The target is the toxin CcdB from Alphaproteobacteria, and the sequence used may cover only one domain of the protein.

Target sequence: MKRFEVWKLATGDQPEQLVLVLQSERIDQIRTIVVAPLRPSTANLVIEKLTPQLSVQGTAYVALIPLMSAVDRRELIEKVDHAGQFDYEIMAALDRLFTGL

Starting antibody Fv: VH: DVQLQESGPSLVKPSQTLSLTCSVTGDSIDSGAWSWIRKFPGNRLEYMGYVSYDGVTNYNPSLKSRISITRDTSKNQYYLDLNSVTTEDTATYYCANGSLRYWGQGTLVTVSA VL: DIVLTQSPATLSVTPGNSVSLSCRASQSILKFLHWYQQKSHESPRLLIKAADSLMSGIPSRFSGSGSGTDFTLSINSVETEDFGMYFCQQSLSYPLTFGGGTKLEIK

In silico complex, binder last:
């Protein structure tokens, strides 16, 4: 699992939830991995500089960076894409979340 | 800081294979995606395709089976092979990272008899 | 493929004046639109990402706006170093595509 990969997350009733990996692959000593939920893009989900828009297999999603959480690595069941072309937007959102700048 | 540099022949004959190398410093090609773009005479840019860190490729359909993008992670290099070239393949060829933020300086390849 | 149409093809301007460059997409690309500058014998330089986000180190006289199908790059008070080619590029779907370019030249 590498940073900015997009995976399907196993969850209770809805196993097809997409998440964005935020954690560096260099930090792999921990059972968990930090991810952010991806949701289909809508105007109501966009918060300037905190919820970057990504394209995943040609479909627009919003990365809910403020709702990031640690999940067990075994709950990531299928890699579907990588969002590395959006690295600038993702890192800017993380910087703003933690610094307010 | 990421730097990319193209190398290869500047002249290729029709029907031959155009082969270029991109050397990457400041980042590992075992992460992200790595692209080739070309600029034709008359300033038209064409995205050719990428190879990702896991070896997955994505090619522009306009190039069909003529294109191959490969990598050698031990050398931190990736490669373009374009088969069966014609004079219409004369262009400046660029390598770039997946977000197209970092570009090589470009290399002009002329296809001429 | 997503087609990007840039207009005008050539734009002549006296330094100190302001200009706007247009890019129109063949379908909605939301804000997945980026602007590049390319001067003679140089590689493209990313100016603006995601329609309106100015890249670090780019002068504040550059700005972008738009979403959906219609996008604008604005240069307030053009300077002599600004002359060259400008391209838009979409990142919604592969293959990535570029506009045909607008040449900004001295009047």
């Amino acid at each position: 699992m590498k940073r900015f990969e997009v995976w399907k997350l196993a969850t209770g009733d809805q196993p097809e939830q997409l998440v964005l990996v935020l954690q560096s692959e260099r930090i792999d000593q921990i059972r968990t991995i930090v991810v952010a939920p991806l949701r289909p893009s809508t105007a109501n989900l966009v918060i300037e500089k905190l919820t970057p828009q990504l394209s995943v297999q040609g479909t627009a999603y919003v990365a809910l960076i403020p709702l990031m959480s640690a999940v067990d690595r075994r709950e990531l069941i299928e890699k579907v894409d990588h969002a590395g072309q959006f690295d600038y937007e993702i890192m800017a959102a993380l910087d703003r979340l933690f610094t307010g700048l | 800081d990421v730097q990319l540099q193209e190398s290869g022949p500047s002249l290729v004959k029709p029907s031959q294979t155009l082969s270029l190398t991109c050397s990457v410093t400041g980042d590992s090609i075992d992460s992200g995606a790595w692209s080739w773009i070309r600029k034709f005479p008359g300033n038209r840019l064409e995205y050719m395709g990428y190879v990702s860190y896991d070896g997955v490729t994505n090619y522009n359909p306009s190039l069909k089976s003529r294109i191959s993008i490969t990598r050698d992670t031990s050398k931190n290099q990736y490669y373009l092979d374009l088969n069966s070239v014609t004079t219409e393949d004369t262009a400046t060829y660029y390598c770039a990272n997946g977000s197209l933020r970092y570009w090589g300086q470009g290399t002009l390849v002329t296809v001429s008899a | 493929d997503i087609v990007l149409t840039q207009s005008p093809a050539t734009l002549s301007v006296t330094p100190g004046n302001s200009v706007s460059l247009s890019c129109r997409a063949s379908q909605s690309i939301l804000k997945f639109l980026h602007w590049y500058q390319q001067k003679s014998h140089e590689s493209p330089r990313l100016l603006i990402k995601a329609a309106d986000s100015l890249m670090s180190g780019i002068p504040s006289r550059f700005s972008g706006s738009g979403s959906g199908t219609d996008f604008t790059l604005s240069i307030n008070s053009v300077e002599t170093e600004d002359f060259g080619m400008y391209f838009c590029q979409q990142s919604l779907s592969y293959p990535l595509t570029f506009g045909g370019g607008t040449k900004l030249e001295i009047k």

The site combines strand residues (including E5, Q53 to S55, A60, K79 and H82), loop residues (including K2, E25 and G84 to F86) and the helical stretch D87 to E89. Binder residues carry a VH or VL label, and numbering is sequential along each chain. Each trial is compared with the parent sequence, the best design up to that point. All structures and effects come from computational prediction, and none is measured.

## Trial 1: VL S56 and Y94

VL S56->A/Y94->Q likely disfavors complex formation, by a large margin. In the parent sequence, S56 in CDR-L2 grazes target Y88, and Y94 in CDR-L3 grazes target Q85. The variant cannot be placed reliably on the target. Such light contacts do not explain the drop, and neither mutation can be singled out.

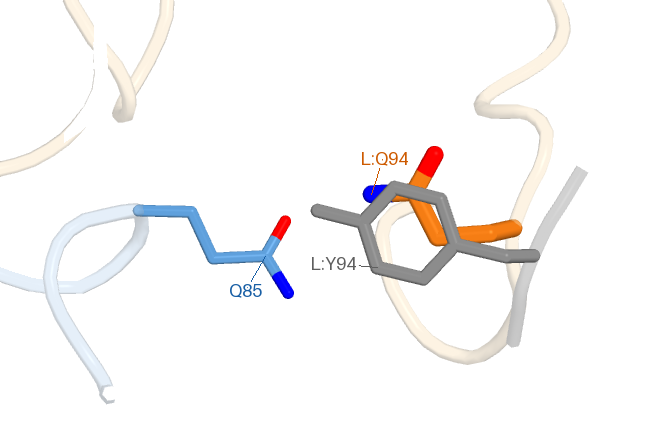
VL Y94->Q near target Q85, with the old side chain in gray, the new one in orange and target residues in blue. Here and below, any dashes link polar atoms that lie close in one sampled model; some don't hold up in repeat predictions, and the text doesn't count them.

## Trial 2: VH Y50 and VL F32

Predicted affinity for the VH Y50->V/VL F32->W variant goes down sharply. VH Y50 in CDR-H2 has no consistent target contact at this stage, whereas VL F32 in CDR-L1 lies against target Q53, L54, S55, A60 and F86. The variant has no dependable binding mode. Tryptophan may be too large for that patch, although the valine could also contribute.

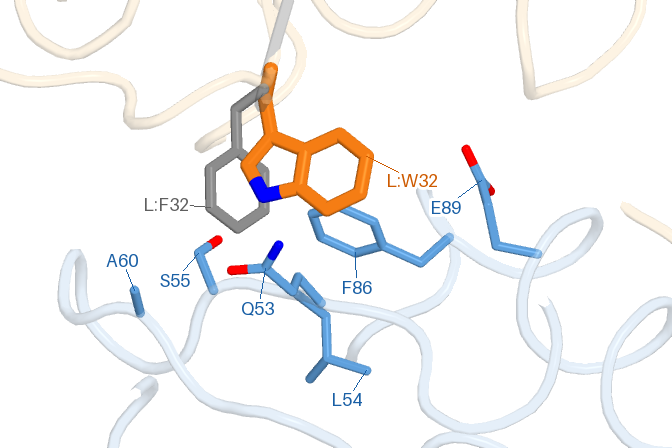
VL F32->W with target Q53, L54, S55, A60, F86 and E89.

## Trial 3: VH G98

It seems from the model that the VH G98->D variant binds the target more strongly than the parent sequence. The CDR-H3 glycine only brushes target Q85, while the aspartate rests against both G84 and Q85. Elsewhere, VL S56 gains a backbone hydrogen bond to target Y88, and VH Y53 loses its contact with target H82. The added contact plausibly outweighs any repulsion from nearby target D87. VH G98->D is carried forward.

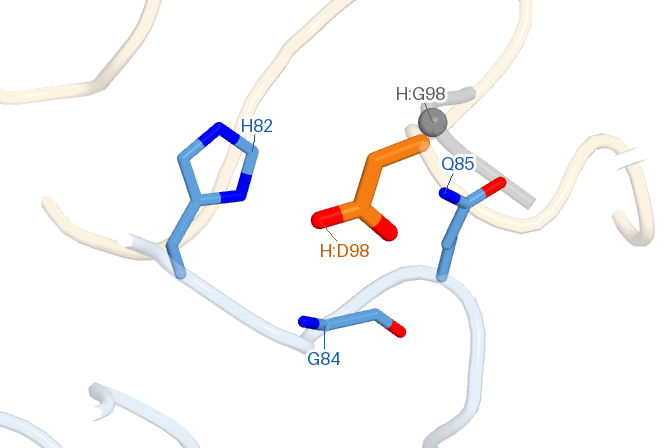
VH G98->D with target H82, G84 and Q85.

## Trial 4: VH Y53 and VL F32

The sequence containing VH Y53->F/VL F32->Y is predicted to bind the target far more loosely. VH Y53 in CDR-H2 contacts target K2 and E5 and hydrogen-bonds to E5 and K79, and phenylalanine lacks its hydroxyl. At VL 32, tyrosine adds a hydroxyl beside target L54, A60 and F86, a largely nonpolar patch. Either change could explain why no convincing complex emerges.

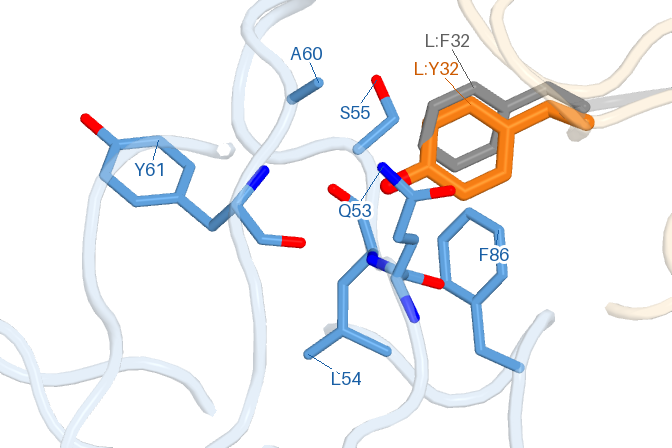
VL F32->Y, laid onto the earlier design's pose, with target Q53 to S55, A60, Y61 and F86.

## Trial 5: VL K31

Next to the parent sequence, the VL K31->L variant is expected to bind the target much worse. Lysine and leucine at this CDR-L1 position both make only marginal contact with target Q53, though the variant loses the backbone hydrogen bond from VL S56 to target Y88. The local contacts do not account for so large an effect. The lysine's charge may matter at longer range.

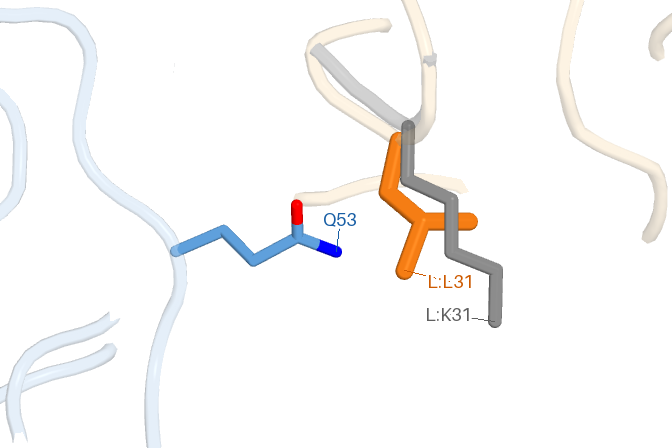
VL K31->L beside target Q53.

## Trial 6: VH Y50

VH Y50->H likely leaves complex formation about unaffected. In the current parent sequence, the tyrosine lies against target H82 and hydrogen-bonds to it. The shorter histidine makes no consistent contact, but VH Y53 regains its contact with H82, which may compensate. The mutation is not kept.

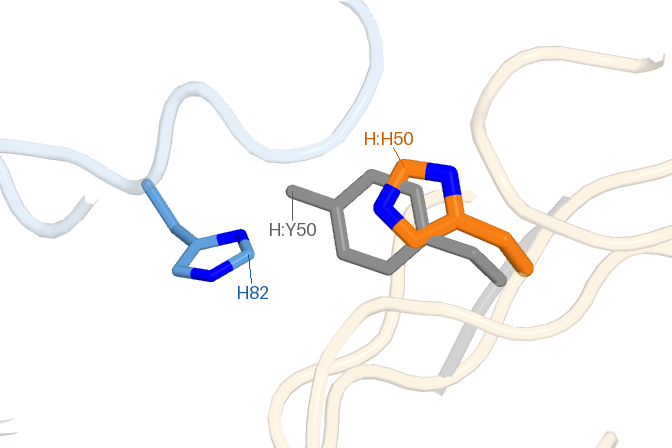
VH Y50->H near target H82.

## Trial 7: VH S31 and VL S91

Predicted affinity for the VH S31->E/VL S91->R variant falls steeply. VH S31 in CDR-H1 hydrogen-bonds to target E25, and VL S91 in CDR-L3 lightly touches target S55, Q85 and F86. The model finds no reliable placement for the variant. Glutamate would face a like charge, and arginine may crowd a space that suits serine, but the two effects cannot be separated.

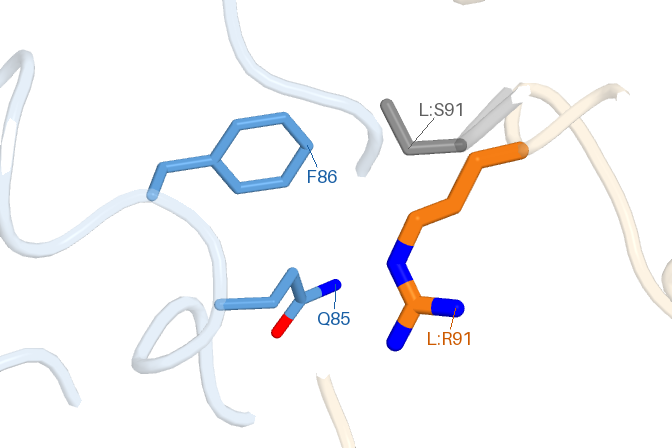
VL S91->R with target Q85 and F86.

## Trial 8: VL L92

The VL L92->T variant seems, in the prediction, to bind far less strongly than the parent sequence. This CDR-L3 leucine forms a backbone hydrogen bond to target S55, and with threonine the binding mode becomes uncertain. Because a backbone bond does not require leucine, the cost may be indirect: a shorter, beta-branched side chain could alter the loop's shape or its nonpolar packing.

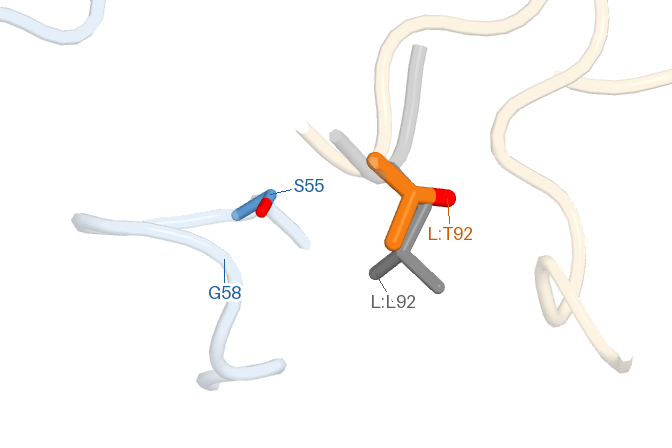
VL L92->T with target S55 and G58.

## Trial 9: VL L96

The sequence containing VL L96->W is modelled as binding much more loosely. The leucine, also in CDR-L3, makes only glancing contact with target Q85, and the variant yields no trustworthy complex. This part of the loop typically sits near the VH–VL junction, so a bulky indole might disturb either the domain pairing or the fit around Q85.

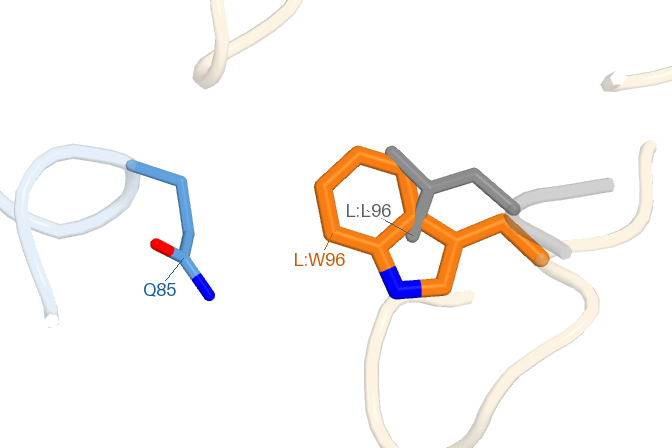
VL L96->W near target Q85.

## Trial 10: VH S31

Next to the parent sequence, the VH S31->G variant is predicted to bind about equally well. The serine's hydrogen bond to target E25 disappears, and glycine just reaches target K2. That bond therefore appears to contribute little on its own. The parent sequence retains serine.

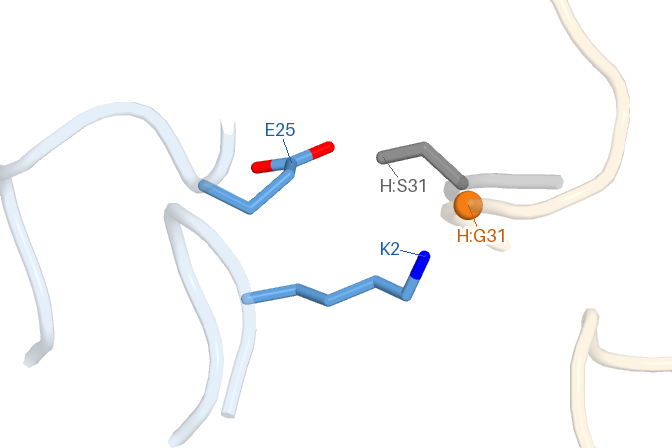
VH S31->G with target K2 and E25.

## Trial 11: VH S52 and VL F32

VH S52->T/VL F32->I likely favors complex formation. In CDR-H2, VH S52 has no consistent contact, and threonine comes just within reach of target H82. VL I32 keeps the phenylalanine's contacts with target L54 and F86 but gives up Q53, S55 and A60. VL L30 and L92 now lie against target A60, and VL S91 hydrogen-bonds to target Q85, while VL S56 loses its backbone bond to target Y88.

The smaller hydrophobic side chain may let its neighbors settle closer to the target, although neither mutation is tested alone. Both are carried forward with VH G98->D.

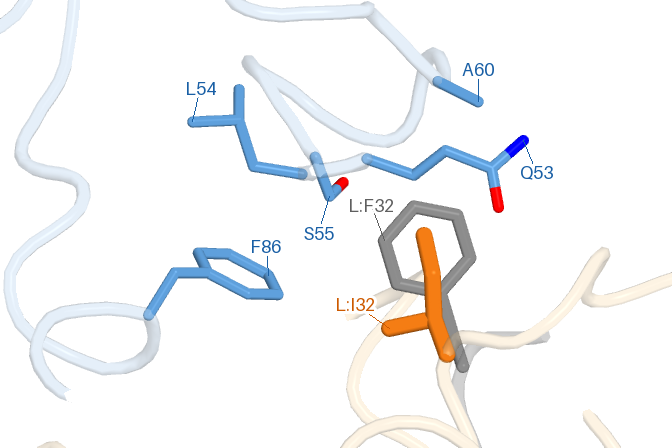
VL F32->I with target Q53, L54, S55, A60 and F86.

## Trial 12: VH D30 and VL Y94

Predicted affinity for the VH D30->I/VL Y94->D variant goes down substantially. VH I30 in CDR-H1 keeps the aspartate's backbone hydrogen bond to target K2 but has no charge to complement the lysine. VL D94 loses the tyrosine's faint contacts with target H82 and Q85. Hydrogen bonds also vanish from VH S31 to target E25, VH Y50 to H82, and VL S91 to Q85. These scattered losses suggest a wider shift at the interface, which either mutation could cause.

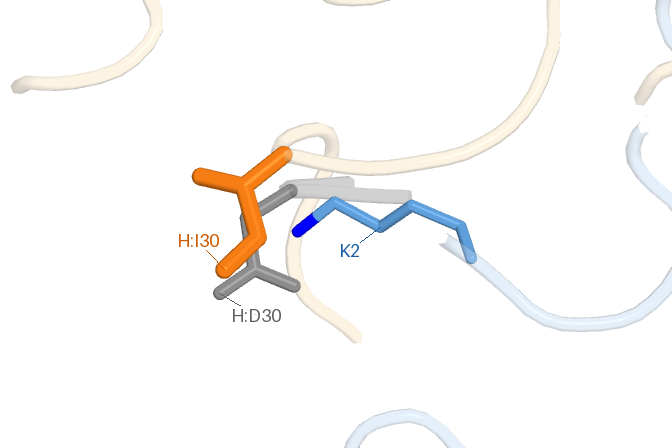
VH D30->I beside target K2.

## Trial 13: VL S91 and L92

It seems that the modelled VL S91->H/L92->T variant binds far less strongly than the parent sequence. VL S91 now hydrogen-bonds to target Q85 and contacts F86, while VL L92 has its backbone bond to target S55 and rests on A60. The variant's position on the target is unresolved. VL L92->T alone is strongly unfavorable in trial 8 and may suffice here, so the histidine's effect remains unknown.

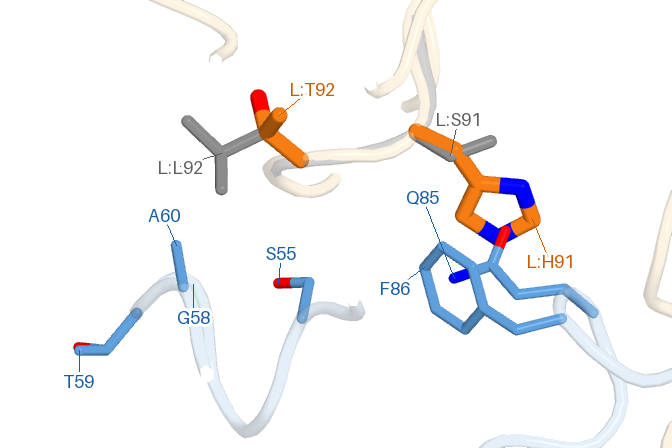
VL S91->H/L92->T, laid onto the earlier design's pose, with target S55, G58 to A60, Q85 and F86.

## Trial 14: VL S91 and Y94

The sequence containing VL S91->L/Y94->S is expected to bind much more loosely. Leucine is bulkier than serine and has no hydroxyl to offer target Q85, while serine at VL 94 removes the ring that skims target H82 and Q85. No well-defined complex results. Both positions also feature in earlier unfavorable variants, but always alongside another mutation.

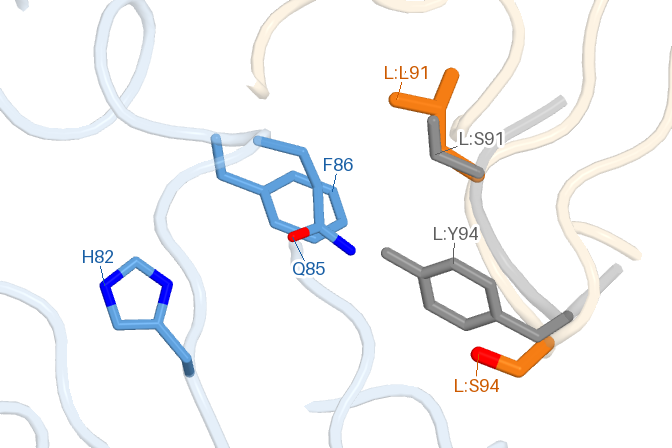
VL S91->L/Y94->S with target H82, Q85 and F86.

## Trial 15: VH S31 and Y53

Next to the parent sequence, the VH S31->W/Y53->R variant is computed to bind far worse. VH S31 hydrogen-bonds to target E25, and VH Y53 lies against target K2 while hydrogen-bonding to E5 and K79. The variant cannot be positioned with confidence. Since glycine is tolerated at VH 31, the lost E25 bond is an unlikely cause. Tryptophan's bulk, or arginine's positive charge near two target lysines, is more plausible.

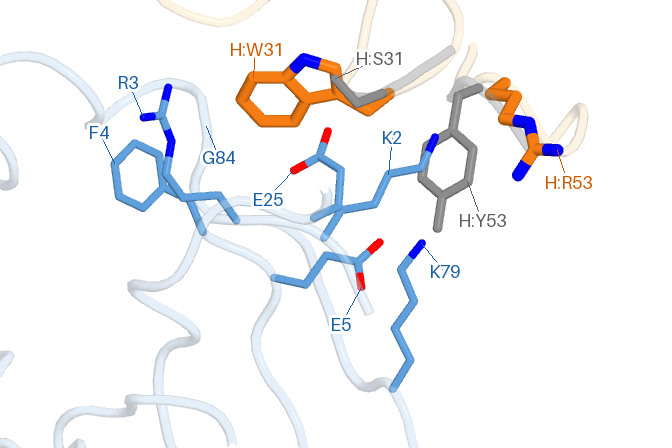
VH S31->W/Y53->R with target K2 to E5, E25, K79 and G84.

## Final design and target preferences

The best design comes from trial 11 and carries VH S52->T/G98->D and VL F32->I. Its predicted binding is far better than that of the starting design, with moderate confidence in the modelled interface.

Final sequence: VH: DVQLQESGPSLVKPSQTLSLTCSVTGDSIDSGAWSWIRKFPGNRLEYMGYVTYDGVTNYNPSLKSRISITRDTSKNQYYLDLNSVTTEDTATYYCANDSLRYWGQGTLVTVSA VL: DIVLTQSPATLSVTPGNSVSLSCRASQSILKILHWYQQKSHESPRLLIKAADSLMSGIPSRFSGSGSGTDFTLSINSVETEDFGMYFCQQSLSYPLTFGGGTKLEIK

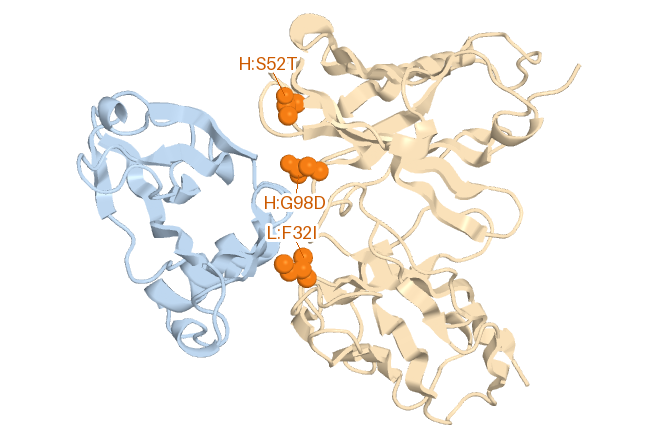
The final complex, with the target in pale blue, the binder in pale orange and side chains that differ from the start as orange spheres.

The predictions favor a binder that covers target G84 to F86 closely, with aspartate over glycine at VH 98, and VH S99 and VL S91 meeting Q85. For target L54, A60 and F86, they favor aliphatic side chains: VL I32, flanked by L30 and L92, the latter also bonding to S55 through its backbone. Polar groups hold the rest of the modelled interface. VH Y53 hydrogen-bonds to target E5 and K79, and untested salt bridges join VH D54 to K79 and VL K49 to target E89, beside the contact of VL M55 with Y88. The hydrogen bonds of VH S31 and Y50 appear individually dispensable.

The clearest mutations to avoid are VL K31->L, L92->T and L96->W, each strongly unfavorable alone. With less certainty, because the evidence comes from paired mutations, the predictions favor avoiding larger aromatics at VL 32, keeping VH 31 and VL 91 small, and retaining VH D30 and the tyrosines at VH 53 and VL 94.